# Nanobody mutations against a bacterial HicB-like antitoxin domain protein

The target was a bacterial protein containing a HicB-like antitoxin domain.

Target sequence: MKPTFTALIEREDDMYVSLCPELDIASQGYTIEEARTNLKEAIELFFEYASDEEIKQRLKSEIYITPIEVEIGETENSIS

Starting nanobody, numbered sequentially along the chain: EVQLVESGGGLVQPGGSLRLSCAASGVTFSNGQMGWFRQAPGKGREFVATHLGTRRSDRTNYADSVKGRFTISRDNAGNSVYLQMNSLRAEDTAVYYCLFLDERRKGEDPAPRYWGQGTQVTVSS

A model of the two together, with the target as the first chain:
């Protein structure tokens, strides 16, 4: 079975941090590619040692990534 | 040479608490991900908790069976990781193993995994 998971990668100083929001598993690396590869390894480690019930529950996760347009303006408490 | 040494195991009554420690030598914990795993008699080794410290935050992940009862923490200065175990139950009886996954190594191979020798936790009346 080859499920697909989300990798969210952000820069932190001289490193990159990666997060799989479906599983709440994180990793890091000095490049985007390293952070992504290390995250893949951390996910595989989790599934190697997770109980069958833990795996079943984690695979029910559903994630949607979408942009949200907002209006940033004055409020009585924030900008005045 | 990388070595991980667990301590803090023992015999405790149901509802009690224990604090496990894992001290490392030959490696700097800021270089990777730490974890606790356990193996009950007659069963395979099982994930318990992991900890990754980043520049801005700490990230933890717990098995559902221990969530709310166990807390993993890291002391980079002391090169150690801890597992605080509260509200212990008989099913928590196992040998507990510390893991270091060296995610900041350079190379193409999978990140090296380093395991400790294990420490016995027994929860019994």
């Amino acid at each position: 079975m080859k499920p697909t998971f989300t990798a969210l990668i952000e820069r932190e100083d001289d490193m990159y941090v990666s997060l799989c929001p479906e599983l709440d598993i994180a990793s890091q690396g000095y490049t985007i590619e390293e952070a992504r590869t290390n995250l893949k390894e951390a996910i595989e480690l989790f599934f190697e040692y997770a109980s069958d019930e833990e795996i079943k529950q984690r695979l029910k996760s559903e994630i949607y990534i979408t942009p949200i347009e907002v209006e940033i303006g004055e409020t009585e408490n924030s900008i005045s | 040479e990388v070595q991980l040494v667990e301590s803090g195991g023992g015999l405790v009554q149901p509802g009690g608490s224990l604090r496990l420690s894992c001290a490392a030598s030959g490696v700097t914990f800021s270089n990777g991900q730490m974890g606790w795993f356990r193996q009950a008699p007659g069963k395979g080794r099982e994930f318990v908790a992991t900890h990754l410290g980043t520049r801005r935050s700490d990230r933890t992940n717990y098995a559902d069976s221990v969530k709310g009862r166990f807390t993993i923490s890291r002391d980079n200065a002391g090169n150690s990781v801890y597992l605080q175990m509260n509200s212990l139950r008989a099913e928590d009886t196992a040998v507990y193993y510390c893991l270091f996954l060296d995610e900041r190594r350079k190379g193409e191979d999978p990140a090296p995994r380093y395991w400790g020798q294990g420490t016995q936790v027994t929860v019994s009346s």

Every structure and binding outcome here was predicted by computation, and none was measured.

## The target's strands and neighbouring helix

The first mutant, Glu103Leu in the nanobody's CDR3, had weaker predicted binding than the starting design, which remained the template. Glu103 had hydrogen-bonded to target Ser27 and contacted target Asn38. The mutant could not be placed confidently, but the old contacts suggested that this site suited a polar side chain.

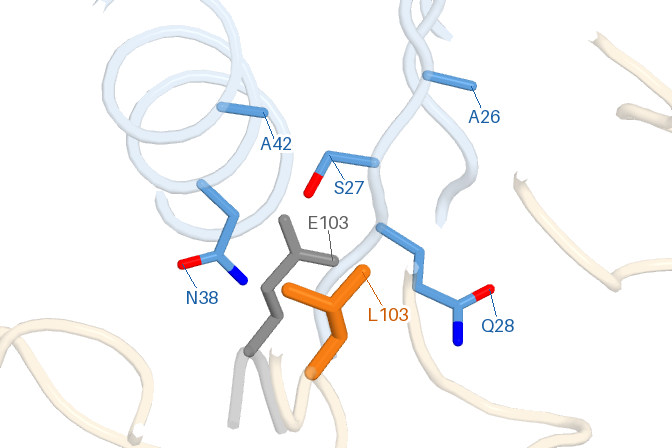
Glu103Leu, with the old side chain gray, the new one orange and target residues, including Ser27 and Asn38, blue. Here and below, any dashes link polar atoms that lie close in one sampled model; only those that persist from model to model count as bonds in the text.

Thr54Phe in CDR2 with Arg104Lys in CDR3 was predicted to be very damaging, and no reliable complex emerged. Thr54 had hydrogen-bonded to target Glu12 and rested against target Val17, whereas Arg104 had no stable partner. The bulky phenylalanine was the likelier cause, though it was not tested alone.

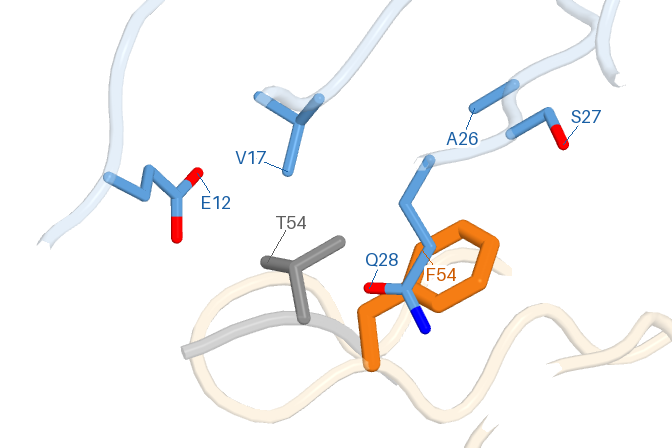
Thr54Phe beside target Glu12, Val17 and Gln28.

Arg55Thr and Arg59Ile in CDR2, with Leu101Tyr in CDR3, weakened predicted binding. Thr55 hydrogen-bonded to target Glu12 but gave up arginine's contacts with target Asp13, Asp14 and Met15, and binder Arg56 lost its backbone bond to Glu12. Ile59 still lay against target Ala26. Tyr101 gained contacts with target Glu41, Ala42 and Leu45, apparently without offsetting the losses.

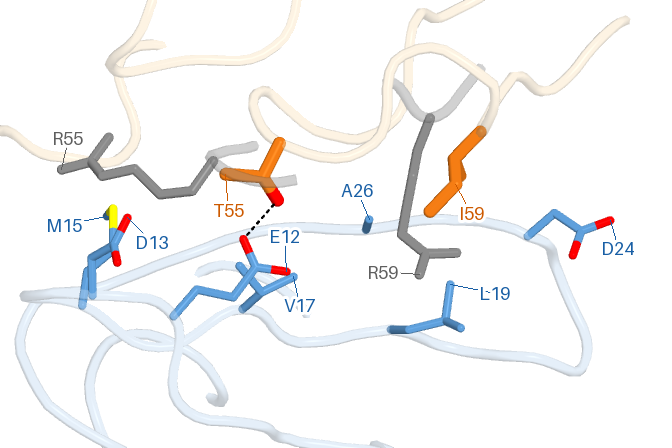
Arg55Thr and Arg59Ile with target Glu12, Asp13, Met15 and Ala26.

The CDR3 pair Arg105Tyr and Arg113Asn was far less likely to bind, by the model. The arginines had formed salt bridges with Glu41 and Glu48, respectively, on a target helix. Removing both charges plausibly explained why no dependable binding mode was found.

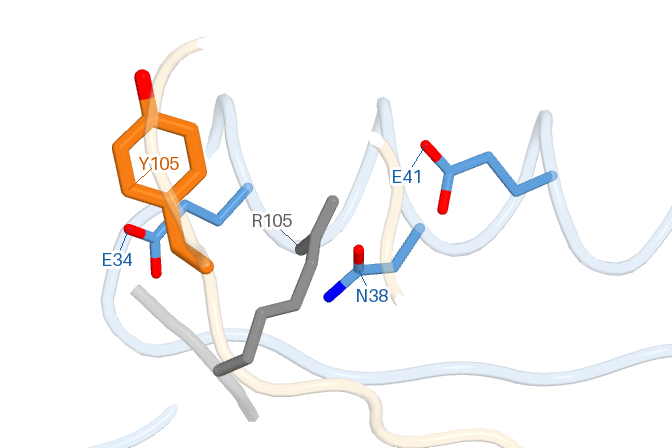
Arg105Tyr, overlaid on the template's pose, near target Glu34, Asn38 and Glu41.

## The Glu12 and Gln28 region of the target

Arg55Pro strengthened predicted binding and became the template. Proline still nestled against target Glu12, Asp13 and Met15, though it lacked arginine's backbone bond to Glu12 and salt bridge to target Asp14. Binder Glu103 and Arg104 gained contacts with target Ser27 and Gln28, respectively. The rigid ring may have held CDR2 in a favorable shape.

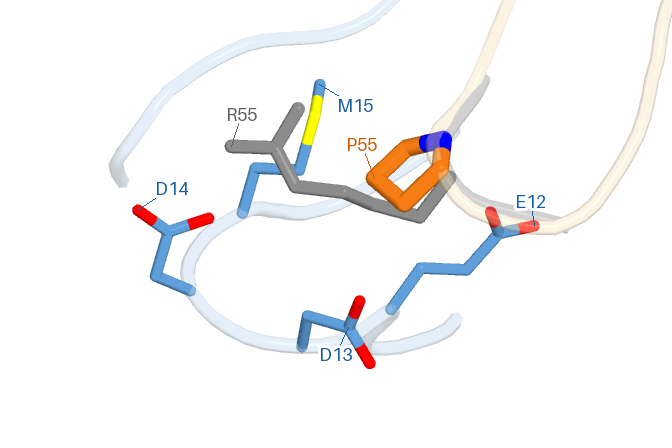
Arg55Pro beside target Glu12, Asp13, Asp14 and Met15.

Asn31Ser in CDR1, Gly53Gln in CDR2 and Glu103Gln were together predicted to be advantageous, and all were carried forward. Ser31 lost a faint contact with target Gln28, Gln53 gained a backbone hydrogen bond to it, and binder Thr54 settled against it as Arg104 let go. Gln103 kept the bond to target Ser27 and added one to the backbone of target Asn38. A neutral amide might suit this acidic neighbourhood, but no mutation could be credited alone.

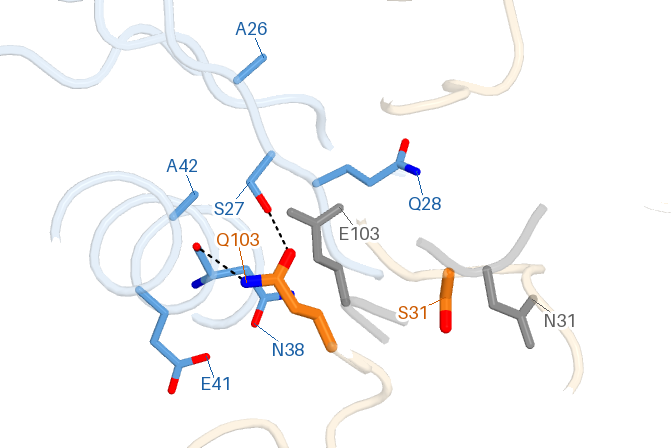
Glu103Gln and Asn31Ser with target Ser27, Gln28, Asn38 and Glu41.

With Arg56Tyr in CDR2, predicted binding fell sharply, and the nanobody's placement became uncertain. Arg56 had lain along target Glu12 and formed a salt bridge with target Asp13. An uncharged ring was probably a poor substitute beside these acids.

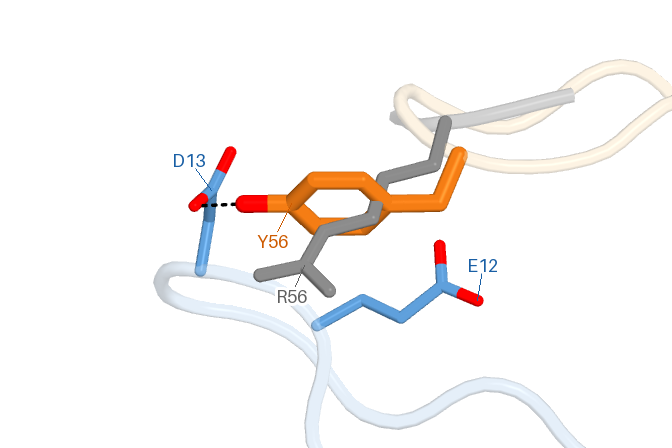
Arg56Tyr beside target Glu12 and Asp13.

## CDR1 and the margins of the interface

Phe29Asn in CDR1 was predicted to be tolerated, without benefit, and was not kept. Phe29 had no lasting contact, and Asn29 only grazed target Tyr30. Binder Ser31 gained contacts with target Met15 and Gln28, while binder Gln103 lost a backbone bond to target Asn38.

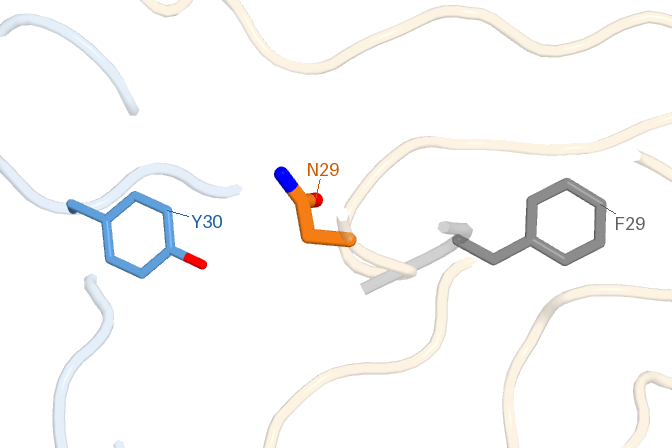
Phe29Asn near target Tyr30, with the template overlaid on the mutant's pose.

Gln33Ile in CDR1 with Pro112Val in CDR3 was more likely to bind, by the model, and became the template. Position 33 traded a hydrogen bond to the backbone of target Ala26 for light contact with target Ala26, Ser27 and Ala42. Neither residue at 112 engaged the target, while binder Gln103 gained a bond to target Glu41. Isoleucine may have suited the nonpolar alanines, although an effect of Val112 on loop shape was also possible.

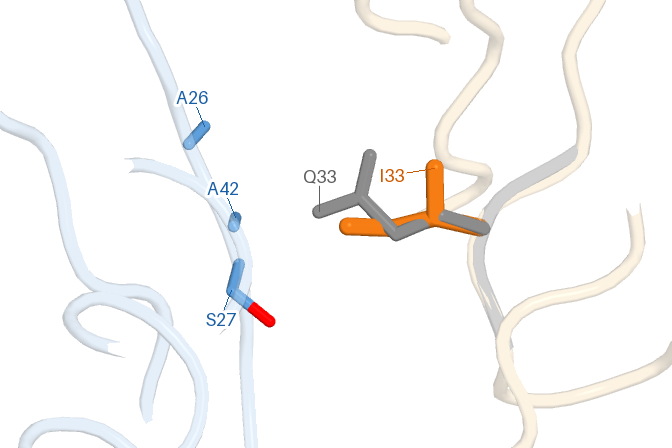
Gln33Ile facing target Ala26, Ser27 and Ala42.

Arg104Lys alone left predicted binding about the same and was not adopted. Neither side chain held a steady contact. Although the template had changed, this supported Thr54Phe as the harmful member of the earlier pair.

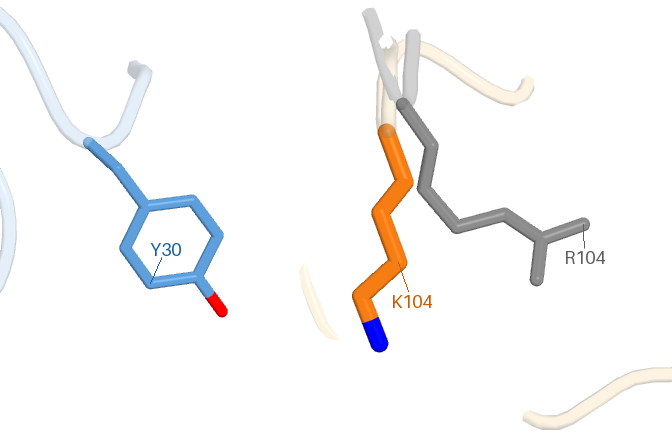
Arg104Lys near target Tyr30.

## The target's acidic patches

Pro55Leu, Arg56Lys and Leu101Ile together gave much weaker predicted binding. Leu55 lost proline's contact with target Met15, and Lys56, despite its charge, made no salt bridge to target Asp13. Binder Gln53 and Thr54 also lost contacts with target Gln28. Position 101 merely brushed target Leu45 before and after, which pointed to a disturbed CDR2.

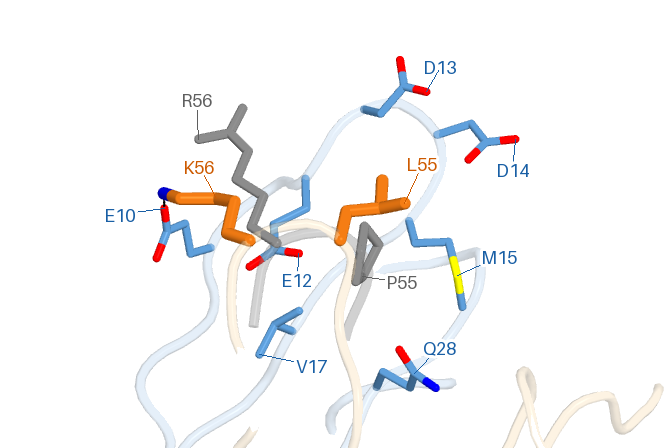
Pro55Leu and Arg56Lys with target Glu12, Asp13, Met15 and Gln28.

Combining Thr54Asp with Arg113Asn was predicted to be severely damaging and yielded no trustworthy complex. Aspartate put a negative charge where threonine had bonded to target Glu12, and asparagine removed the charge paired with target Glu48. Either could have been responsible.

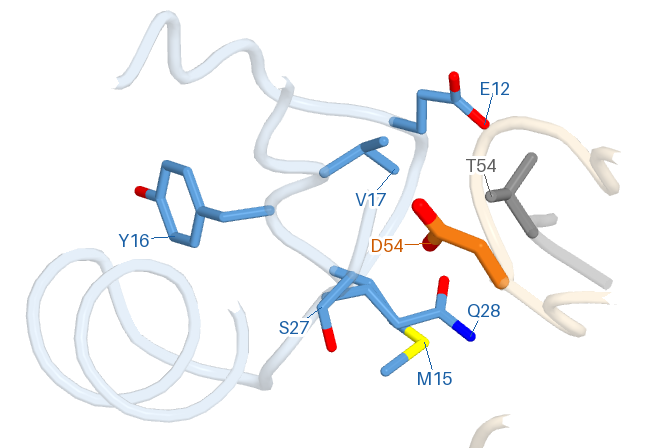
Thr54Asp, overlaid on the template's pose, near target Glu12, Val17 and Gln28.

Ala111Lys with Arg113Ser, both in CDR3, made binding less likely in the model. Ala111 had bonded through its backbone to target Glu41, and Arg113 had paired with target Glu48. Neither replacement found a steady partner, so a positive charge at 111 apparently could not stand in for one at 113.

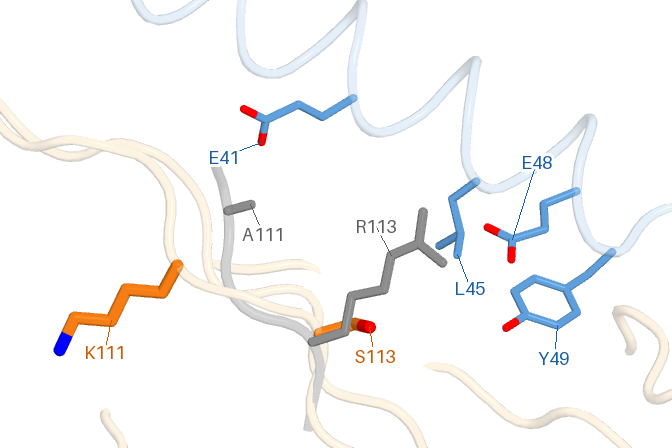
Arg113Ser and Ala111Lys with target Glu41, Leu45, Glu48 and Tyr49.

Predicted binding was essentially unchanged by Pro110Ile in CDR3, and the template stayed. Proline had only skimmed target Glu41 and isoleucine made no stable contact, suggesting that little depended on this side chain.

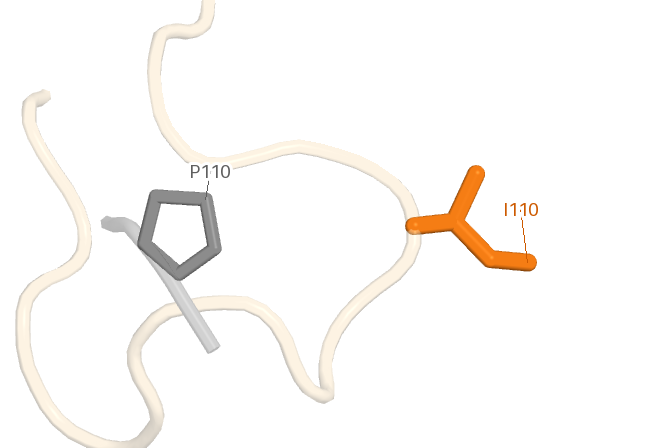
Pro110Ile, with the template overlaid on the mutant's pose and no target residue near enough to draw.

## The target surface around Ala26 and Leu45

Leu52Pro in CDR2 greatly weakened predicted binding. Leucine had covered target Ala26, Ser27 and Gln28, whereas proline reached only Ala26. Binder Thr54 also lost its bond to target Glu12, and Pro55 its contact with target Asp13, so proline here probably distorted the loop.

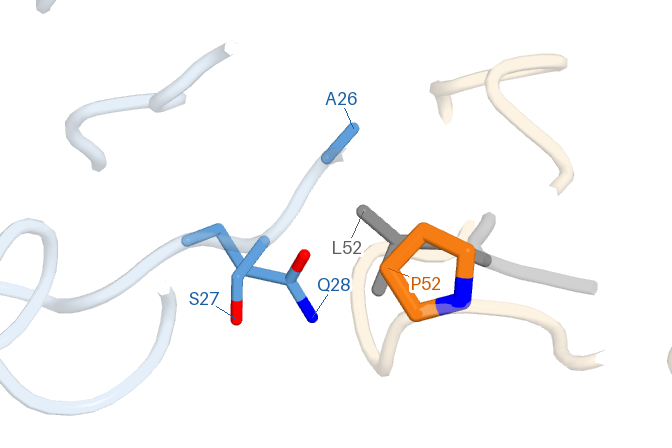
Leu52Pro against target Ala26, Ser27 and Gln28.

Ile33Asp was predicted to be damaging. Aspartate kept light contact with target Ala26 and Ala42 and lost only a faint one with target Ser27, so the contacts explained little. Placing a charge beside nonpolar residues may have been costly.

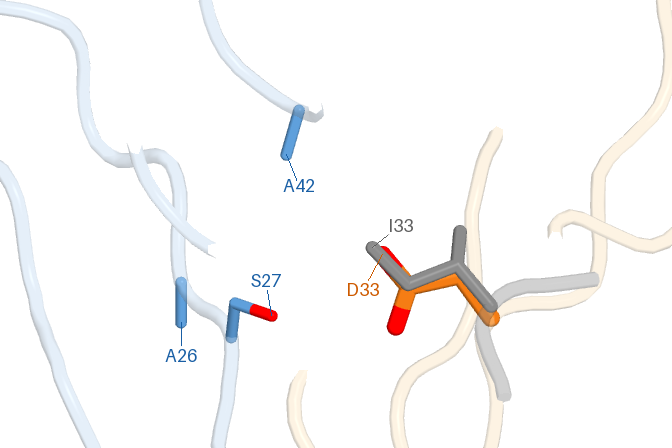
Ile33Asp facing target Ala26, Ser27 and Ala42.

The Leu52Arg mutant was much less likely to bind, by the model, which could not dock it convincingly. A long, charged side chain probably fitted poorly where leucine had lain against target Ala26 to Gln28.

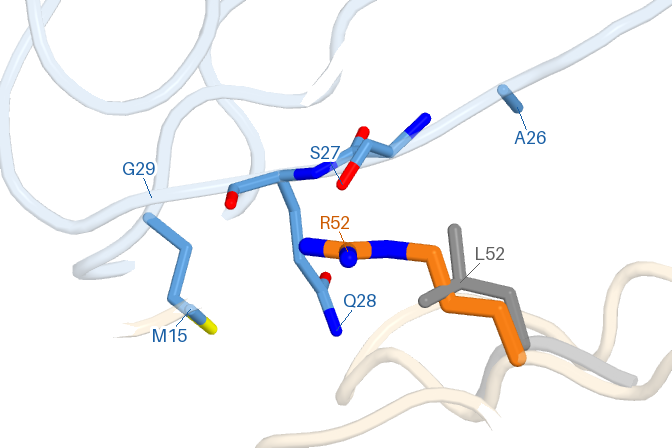
Leu52Arg, overlaid on the template's pose, near target Met15, Ala26, Ser27 and Gln28.

For Leu99Arg with Gln103Leu in CDR3, predicted binding was far weaker, and the arrangement of the complex was uncertain. Leu99 had rested on target Leu45, while Gln103 had hydrogen-bonded to target Ser27, Asn38 and Glu41. The pair put charge into a hydrophobic contact and removed a polar side chain from its partners, and both may have contributed.

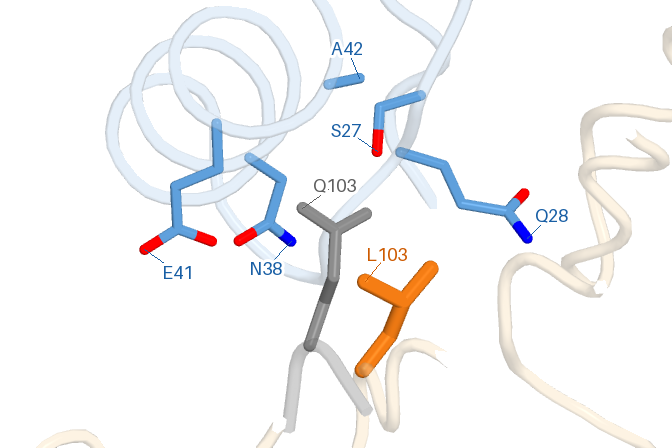
Gln103Leu, overlaid on the template's pose, near target Ser27, Asn38 and Glu41.

## The whole interface

The best design carried Asn31Ser, Gln33Ile, Gly53Gln, Arg55Pro, Glu103Gln and Pro112Val. Its predicted binding was far stronger than the starting nanobody's, with a confidently modelled interface.

Final sequence: EVQLVESGGGLVQPGGSLRLSCAASGVTFSSGIMGWFRQAPGKGREFVATHLQTPRSDRTNYADSVKGRFTISRDNAGNSVYLQMNSLRAEDTAVYYCLFLDQRRKGEDPAVRYWGQGTQVTVSS

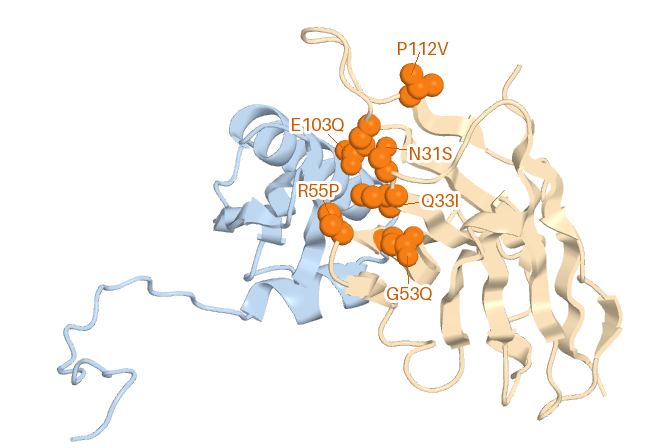
The final complex, with the target pale blue, the nanobody pale orange and side chains changed from the start as orange spheres.

Against the target's strands and acidic loop, the predictions favored a CDR2 with hydrophobic Leu52, small polar Thr54, rigid Pro55 and positively charged Arg56. Of the retained mutations, only Arg55Pro showed its benefit alone. At binder position 33, isoleucine was preferred to aspartate.

Along the target helix, they favored a hydrogen-bonding residue at binder position 103, glutamine in the best design. They also favored keeping Leu99 against target Leu45, and Arg105 and Arg113 opposite target Glu41 and Glu48, although these were changed only in combinations. Framework residues Phe37, Arg45, Phe47 and Trp115 surrounded target Tyr49 but were never varied.

Binder positions 29, 104 and 110 each tolerated the substitution tried. The predictions disfavored proline or arginine at 52, tyrosine at 56 and leucine at 103, and, less certainly, bulk or negative charge at 54 and loss of the arginines facing the helix.